User: A methionine sits in a loop at the binding site of my target, the RCK N-terminal domain-containing protein from Archaeoglobi. How does the starting minibinder meet it?

Target: MRNLIVLVGRDKKDFENFAKDLKLDLRLLDRDTDIPCFLDSLEDFNRIIIVATLGSWQGELMIELALKCKCEVIFYCLTKTKNIHEMIASRIQADEILKIFPNFQGVIISEEMPLEVRMEALRALISSDDEPSKKSDRFHV

Starting binder: MKETREERRKREEKELKEEIKEIEKEIDEALKKGKKEADPAYAAEDYILFFSNKGNVLKQLKVYKRALKALLKLAKQ

Backbone model:
């Protein structure tokens, strides 16, 4: 399984050690990225994890990638929400995404959560629940 | 114990839910012991939303559990 982390409008500083430890590739996208060219570069990947902020140009680019990408797509969505009411609004946005992308999954997580918590959630999100079911118990507790 | 795949999944979900409750209790105890004001972030269920059309409940619980373990580590610091 070849995984790529796609950082949309975010620098890679927080993700470098994570990707190194898990032997994942990282790529940065910004609003000027040539999307057709980027999509052509994805043929070696089975799955991409798109890291973006919902409700901005980053979210629009994330949706465009998900619509056009042939790989499996996982969303890792960041928000600046600070309370339960703002998380409810984010849940509504997630429901809208699911209407468009019936075969994907993702997480919306607040940037108010400590980085270590956010990275452990990402680790669990991308870990091999699609691999042979017998054996997450082989490797860890 | 001869269980179907469905029965095994239900058992794993139940076990994960029980583990999560214990971790939540440990987080609450660690925050109280450290005399820390309750940071909203420690109510992780309000700040982490898993979504999937596949209804992958095991995945959701595993993501949440991993996040809570990280929170517990920080709460003990």
């Amino acid at each position: 399984m070849r995984n790529l982390i796609v950082l949309v409008g975010r620098d890679k500083k927080d993700f470098e050690n994570f990707a190194k430890d898990l032997k994942l590739d990282l790529r940065l996208l910004d609003r000027d990225t040539d999307i057709p060219c980027f999509l052509d570069s994805l043929e070696d990947f089975n799955r991409i994890i798109i890291v973006a902020t919902l409700g901005s140009w980053q979210g629009e680019l994330m949706i465009e990638l998900a619509l056009k990408c042939k790989c499996e797509v996982i969303f890792y969505c960041l928000t600046k929400t600070k309370n339960i009411h703002e998380m409810i609004a984010s849940r509504i946005q997630a429901d809208e995404i699911l209407k468009i992308f019936p075969n994907f999954q993702g997480v919306i997580i607040s940037e108010e959560m400590p980085l270590e918590v956010r990275m452990e959630a990402l680790r669990a999100l991308i870990s091999s629940d699609d691999e042979p079911s017998k054996k997450s118990d082989r490797f860890h507790v | 114990m001869k269980e179907t795949r469905e029965e095994r999944r239900k058992r794993e979900e139940k076990e994960l839910k029980e583990e999560i409750k214990e971790i939540e209790k440990e987080i609450d105890e660690a925050l109280k012991k450290g005399k820390k004001e309750a940071d909203p972030a420690y109510a992780a269920e309000d700040y982490i939303l898993f979504f999937s059309n596949k209804g992958n409940v095991l995945k959701q619980l595993k993501v949440y559990k991993r996040a809570l373990k990280a929170l517990l580590k920080l709460a003990k610091q």

Expert: That is Met113, and the binder's Ala41, Tyr47, Ile48 and Leu71 gather around it. The binder's first strand pairs with the target strand running from Gly106 to Ser110, while its second helix lies along the target helix bearing Val117, Ala121 and Leu125. All structures and binding effects here are computed, not measured.

User: What happens with L71F and L74H in the binder's second helix?

Expert: The variant comes out behind the starting design in the prediction. Phe71 keeps the leucine's contacts with the target's Met113 and Val117 and adds Pro114. His74 stays on Pro114 and hydrogen-bonds to Glu116. However, the binder shifts, and its Tyr47, Leu49 and Phe51 each lose a contact, which may outweigh the local gains.

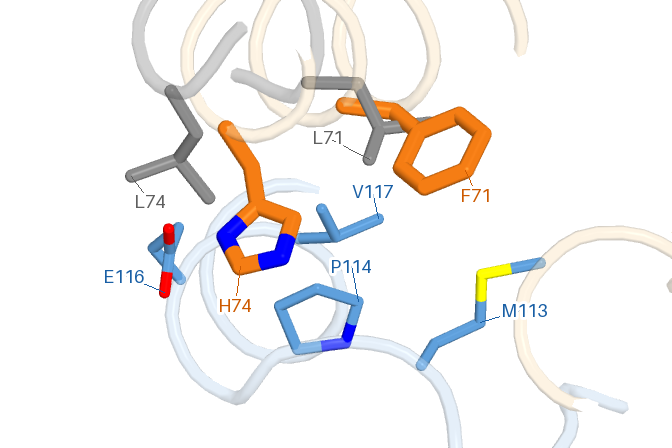
L71F and L74H beside Met113, Pro114, Glu116 and Val117, with old side chains gray, new ones orange and target residues blue. In every panel, a dashed line is a polar contact in that particular model; the text follows the consensus of the predictions, so the two can differ.

User: What about K59F with K62G, in the same helix?

Expert: Predicted binding is reduced. Lys59 hydrogen-bonds to the target backbone at Ala124, Leu125 and Ser127, where the target helix ends. Phe59 rests against Gln105 and Leu125, but its ring cannot make those bonds. Gly62 gives up a glancing contact with Ala124 and may loosen the binder's helix, so either mutation could be responsible.

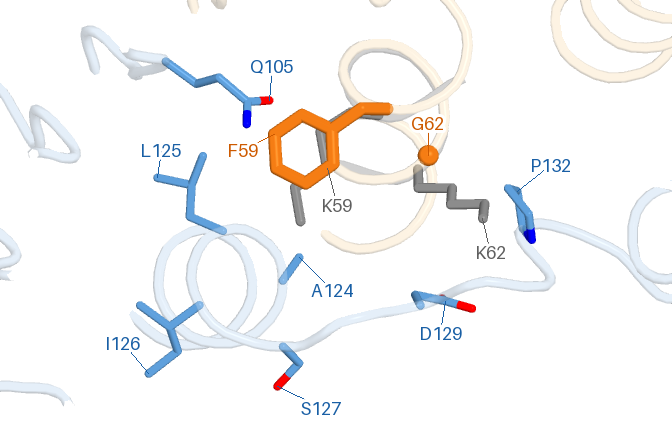
K59F and K62G near the target's Gln105, Ala124, Leu125 and Ser127.

User: And F50P in the strand, together with R66E in the helix?

Expert: The pair is predicted to be beneficial, so both mutations are carried forward in the best design so far. Phe50 lies against the target's Gln105, whereas Pro50 only brushes Arg91, Gly106 and Val107. Glu66 keeps the contact with Ala124 and escapes the arginine's like-charge pairing with Arg123, but trades a salt bridge to Glu120 for possible repulsion. These contacts do not explain the gain, and neither mutation can be credited alone.

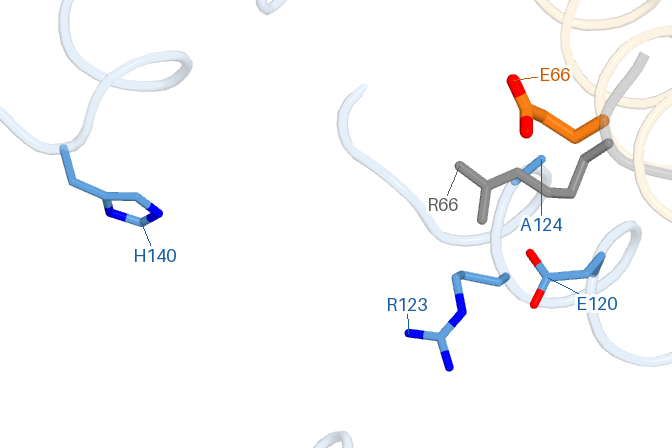
R66E near the target's Glu120, Arg123 and Ala124.

User: How do A41Q, in a loop, and L74Y fare?

Expert: They come out far behind in the prediction. Ala41 grazes the target's Glu112 and Met113, while Gln41 finds no lasting partner. Tyr74 sits on Pro114 just as leucine does. The cost may lie farther away, since the binder's Tyr47 loses its hydrogen bond to the target's Lys82 backbone, and Lys59 loses those to Ala124 and Ser127.

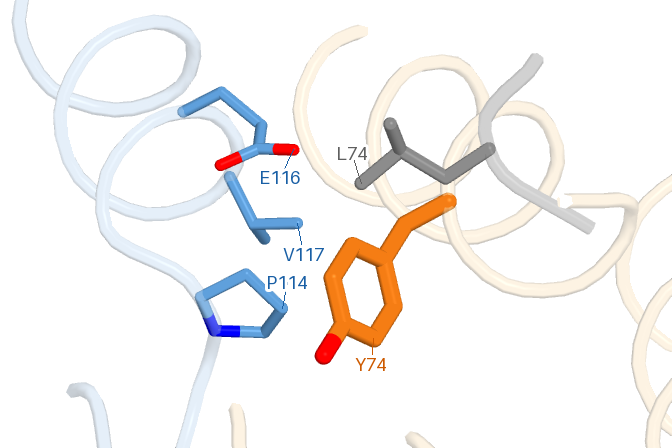
L74Y beside the target's Pro114, Glu116 and Val117.

User: Suppose the strand takes I48Y and P50D.

Expert: That is predicted to be strongly deleterious. Ile48 packs against the target's Met113, but Tyr48 merely skims Ile108, and Asp50 loses even the proline's light contacts. The binder moves, and its Tyr47 no longer pairs with the target's Ser110. A bulky ring and a new charge may together be too much for this closely fitted strand.

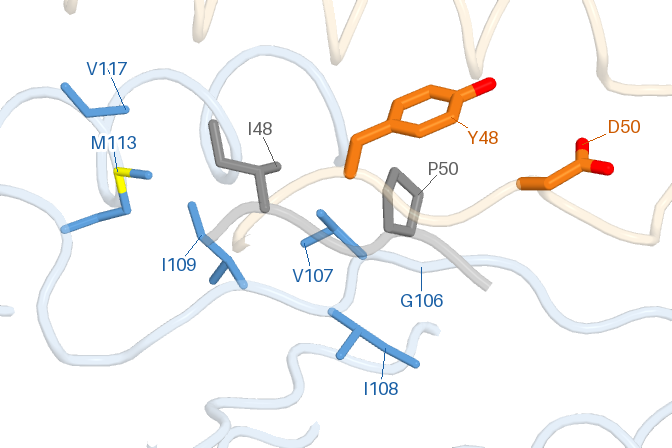
I48Y and P50D near the target's Val107, Ile108, Ile109 and Met113.

User: What does L49Q do by itself?

Expert: It is predicted to be harmful. Gln49 preserves the backbone hydrogen bond with the target's Ile108 but loses the leucine's packing against Met87. The binder's Tyr47 also lets go of the target's Lys82, and Phe51 of Ala94. A polar amide probably suits this greasy patch poorly.

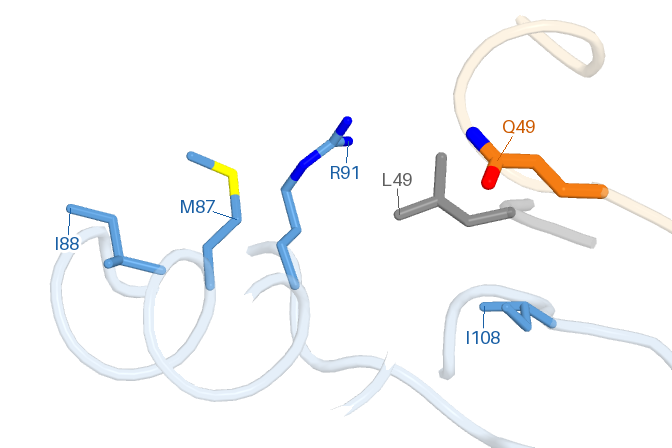
L49Q among the target's Met87, Ile88, Arg91 and Ile108.

User: How about N56Y, in the loop after the strand, with V63F?

Expert: Predicted binding is greatly reduced, and the model cannot place the binder reliably. Asn56 only grazes the target's Gln105, but Val63 nestles against Ala121, Ala124 and Leu125. A phenylalanine could be too large to fit between the two helices, although the tyrosine may contribute too.

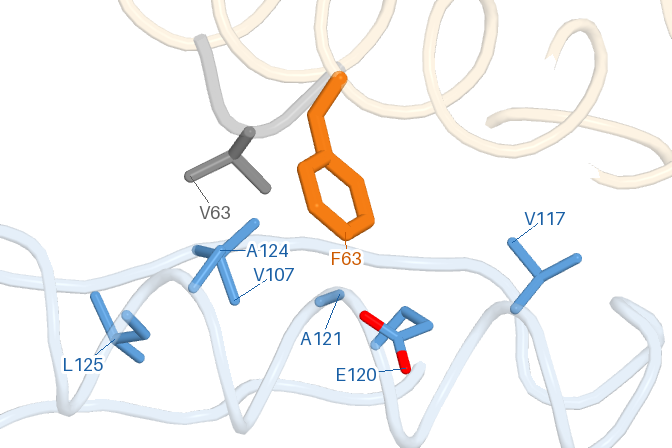
V63F by the target's Ala121, Ala124 and Leu125.

User: What if the strand carries F51H?

Expert: This variant falls far behind in the prediction. Phe51 fills a hydrophobic pocket that includes the target's Phe75, Ala94, Leu98, Phe104 and Ile108, and its backbone bonds to Gly106. His51 retains only a faint touch on Phe104, and the binder shifts. The smaller, more polar ring seems unable to anchor the strand.

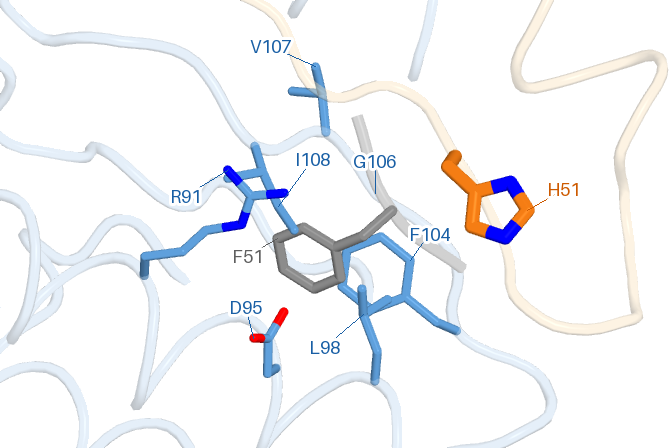
F51H near the target's Leu98, Phe104, Gly106 and Ile108.

User: And L74R alone?

Expert: It is predicted to be neutral, so Leu74 stays. Arg74 still lies on the target's Pro114 and adds a salt bridge to Glu116. Meanwhile, the binder's Ala70 loses contact with Glu116, and Tyr47 loses its bond to the target's Lys82 backbone. Those losses may cancel the bridge, or a charge pair at the interface's edge may simply be worth little.

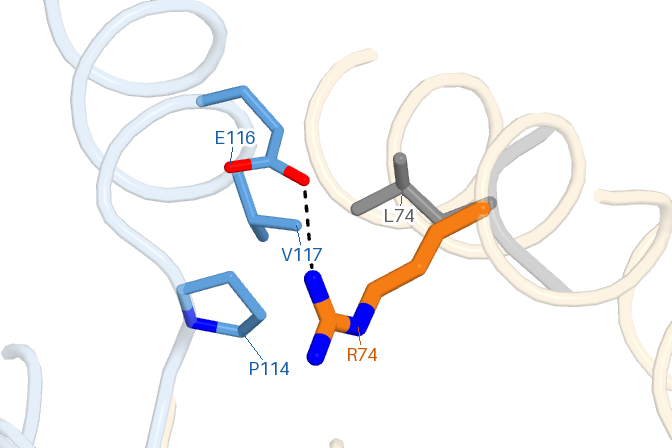
L74R beside the target's Pro114, Glu116 and Val117.

User: What about N53P, just past the strand?

Expert: Predicted binding is improved, and Pro53 joins Pro50 and Glu66 in the best design so far. Asn53 touches the target's Pro102 and hydrogen-bonds to its backbone, whereas Pro53 packs against Phe104 and Gln105. The binder's Leu49 also exchanges the target's Met87 for Ile108. Proline may stiffen the loop in a shape that fits, repaying the lost hydrogen bond.

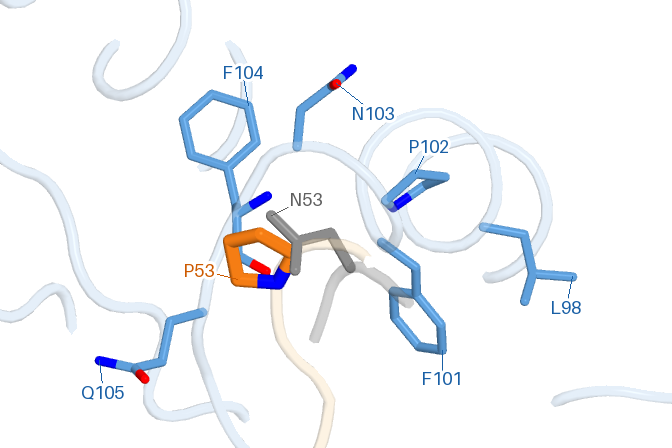
N53P near the target's Pro102, Phe104 and Gln105.

User: How does F51I combine with L71H?

Expert: The combination is predicted to be very harmful, and no trustworthy binding arrangement emerges. Phe51 sits among the target's Phe75, Phe101 and Phe104, where a branched isoleucine cannot offer the same flat face. Histidine puts a polar ring where Leu71 covers the target's Met113 and Val117. Two hydrophobic contact points change at once, so their effects cannot be separated.

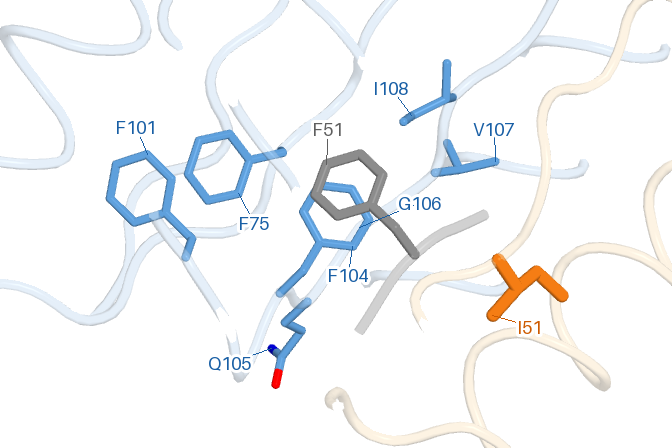
F51I among the target's Phe75, Phe101, Phe104 and Ile108.

User: What do L49V and K62R do together?

Expert: Predicted binding is essentially unchanged, and neither is kept. Leu49 now packs against the target's Ile84, Phe101 and Ile108. The shorter Val49 touches Ile84 and His85 and keeps its backbone bond to Ile108. Arg62, like the lysine, only skims the target's Ala124 and Asp129. Both mutations preserve the original chemistry, which may explain the tolerance.

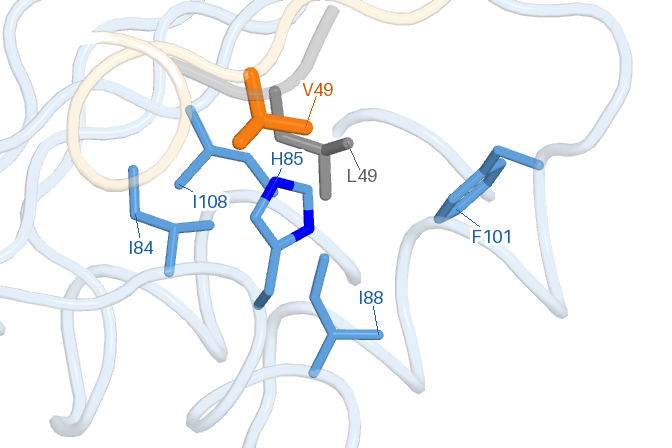
L49V near the target's Ile84, His85, Phe101 and Ile108.

User: And Y47N, just before the strand, with V57N in the helix?

Expert: They are predicted to be severely deleterious, leaving the binder's position uncertain. Tyr47 spreads across the target's Lys82, Ser110, Glu112 and Met113, a surface too broad for asparagine to cover. Val57 has no stable contact with the target, so any effect of replacing it would probably act through the binder's own fold.

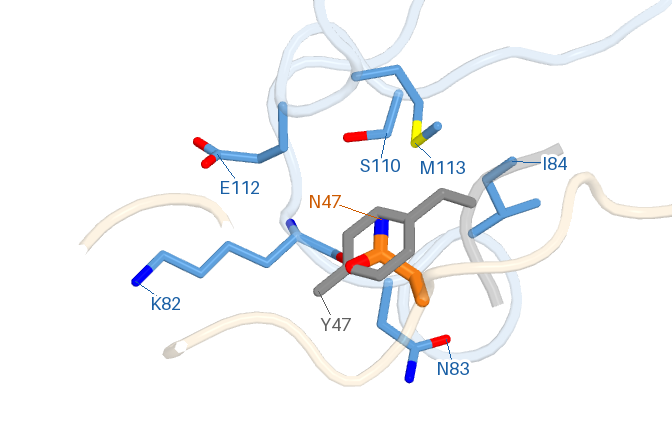
Y47N, with the variant overlaid on the earlier design's pose, near the target's Lys82, Ser110, Glu112 and Met113.

User: What comes of I48V with K73P?

Expert: Predicted binding drops sharply, with no dependable model of the complex. Valine shortens the side chain with which Ile48 reaches the target's Ile109 and Met113. Proline removes Lys73's salt bridge to the target's Glu116 and tends to break helices. That looks like the harsher change, but the pair cannot settle it.

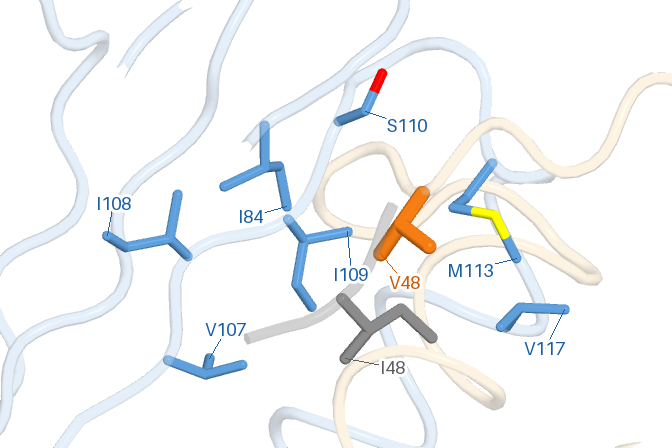
I48V, with the variant overlaid on the earlier design's pose, near the target's Ile109 and Met113.

User: What about L49V without K62R?

Expert: It is predicted to be harmless, though no gain, so Leu49 remains. Val49 again trades side-chain contact with the target's Phe101 and Ile108 for His85, holding on to Ile84. The binder's Glu45 and Asp46 gain contacts nearby, perhaps compensating. Set beside L49Q, this suggests that hydrophobic character matters more here than length.

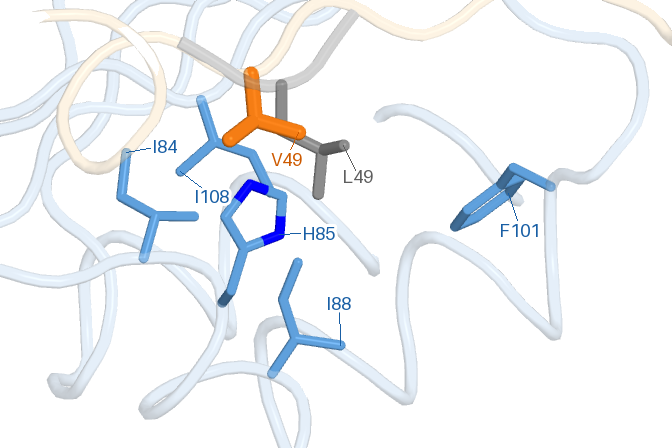
L49V beside the target's Ile84, His85, Ile88 and Ile108.

User: And K62Y?

Expert: It comes out far behind in the prediction. Lys62 only brushes the target's Ala124 and Asp129, and Tyr62 makes no lasting contact at all. The binder shifts, its Pro53 leaves the target's Gln105, and Lys59 loses its bond to the Ala124 backbone. The light contacts at position 62 do not explain so large an effect.

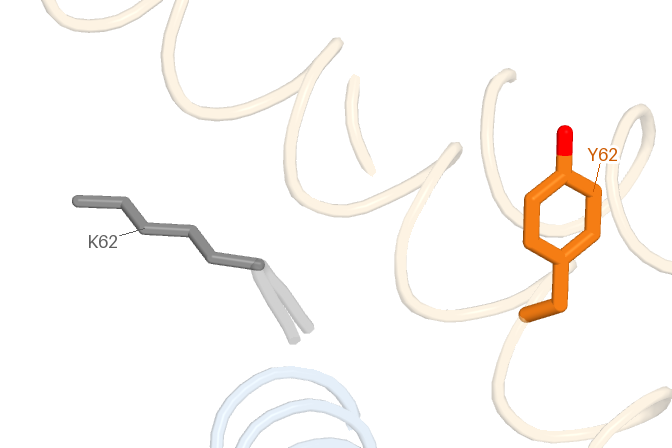
K62Y, with the old binder overlaid on the new pose and no target residue near enough to draw.

User: What about K62H at the same position?

Expert: That mutation is predicted to be neutral, and Lys62 is retained. His62 settles against the target's Ala124, while the binder's Pro50 gains contact with Val107 and Phe51 with Ile97, all without net benefit. Since histidine is tolerated, the setback with tyrosine cannot be put down simply to a ring or a lost positive charge.

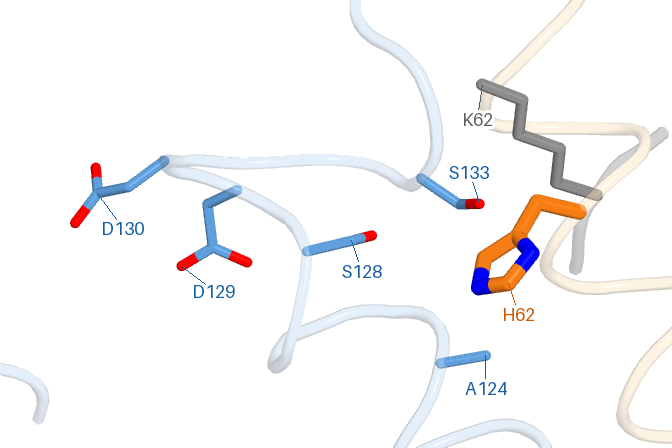
K62H near the target's Ala124, Ser128 and Asp129.

User: Which design is best overall, and what does this target want from a binder?

Expert: The best carries F50P, N53P and R66E. It comes out far ahead of the start in the prediction, and its interface is modelled with confidence.

Final binder: MKETREERRKREEKELKEEIKEIEKEIDEALKKGKKEADPAYAAEDYILPFSPKGNVLKQLKVYKEALKALLKLAKQ

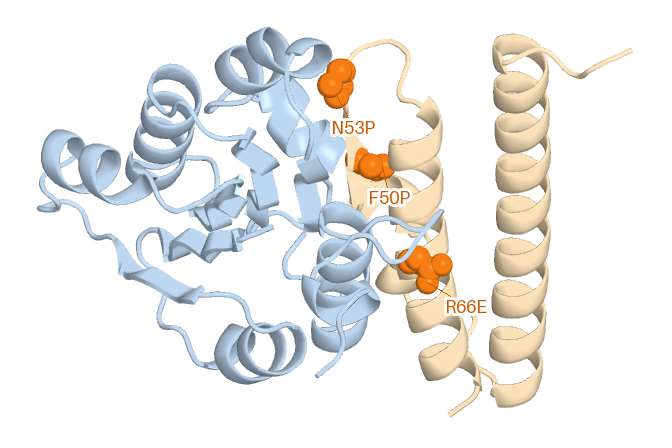
The whole final complex, with the target pale blue, the binder pale orange and the side chains that differ from the start as orange spheres.

The predictions favor a binder whose backbone pairs with the target's Gly106, Ile108 and Ser110. Phenylalanine at binder position 51 fills the aromatic pocket, and position 49 suits a hydrophobic leucine or valine. Proline is favored at 53. Pro50 and Glu66 are supported only as a pair.

The evidence for other positions comes from paired mutations and is less direct. It favors keeping the binder's Tyr47, Ile48 and Leu71 around the target's Met113, a compact Val63 between the helices, and Lys59 bonding to the end of the target helix.

The predictions disfavor polar replacements at 49 and 51, tyrosine at 62 and, more tentatively, bulky rings at 48 or 63 and proline at 73. An extra salt bridge from position 74 brings no predicted gain, so preserving the strand pairing and its hydrophobic packing appears to matter more than adding contacts at the edge.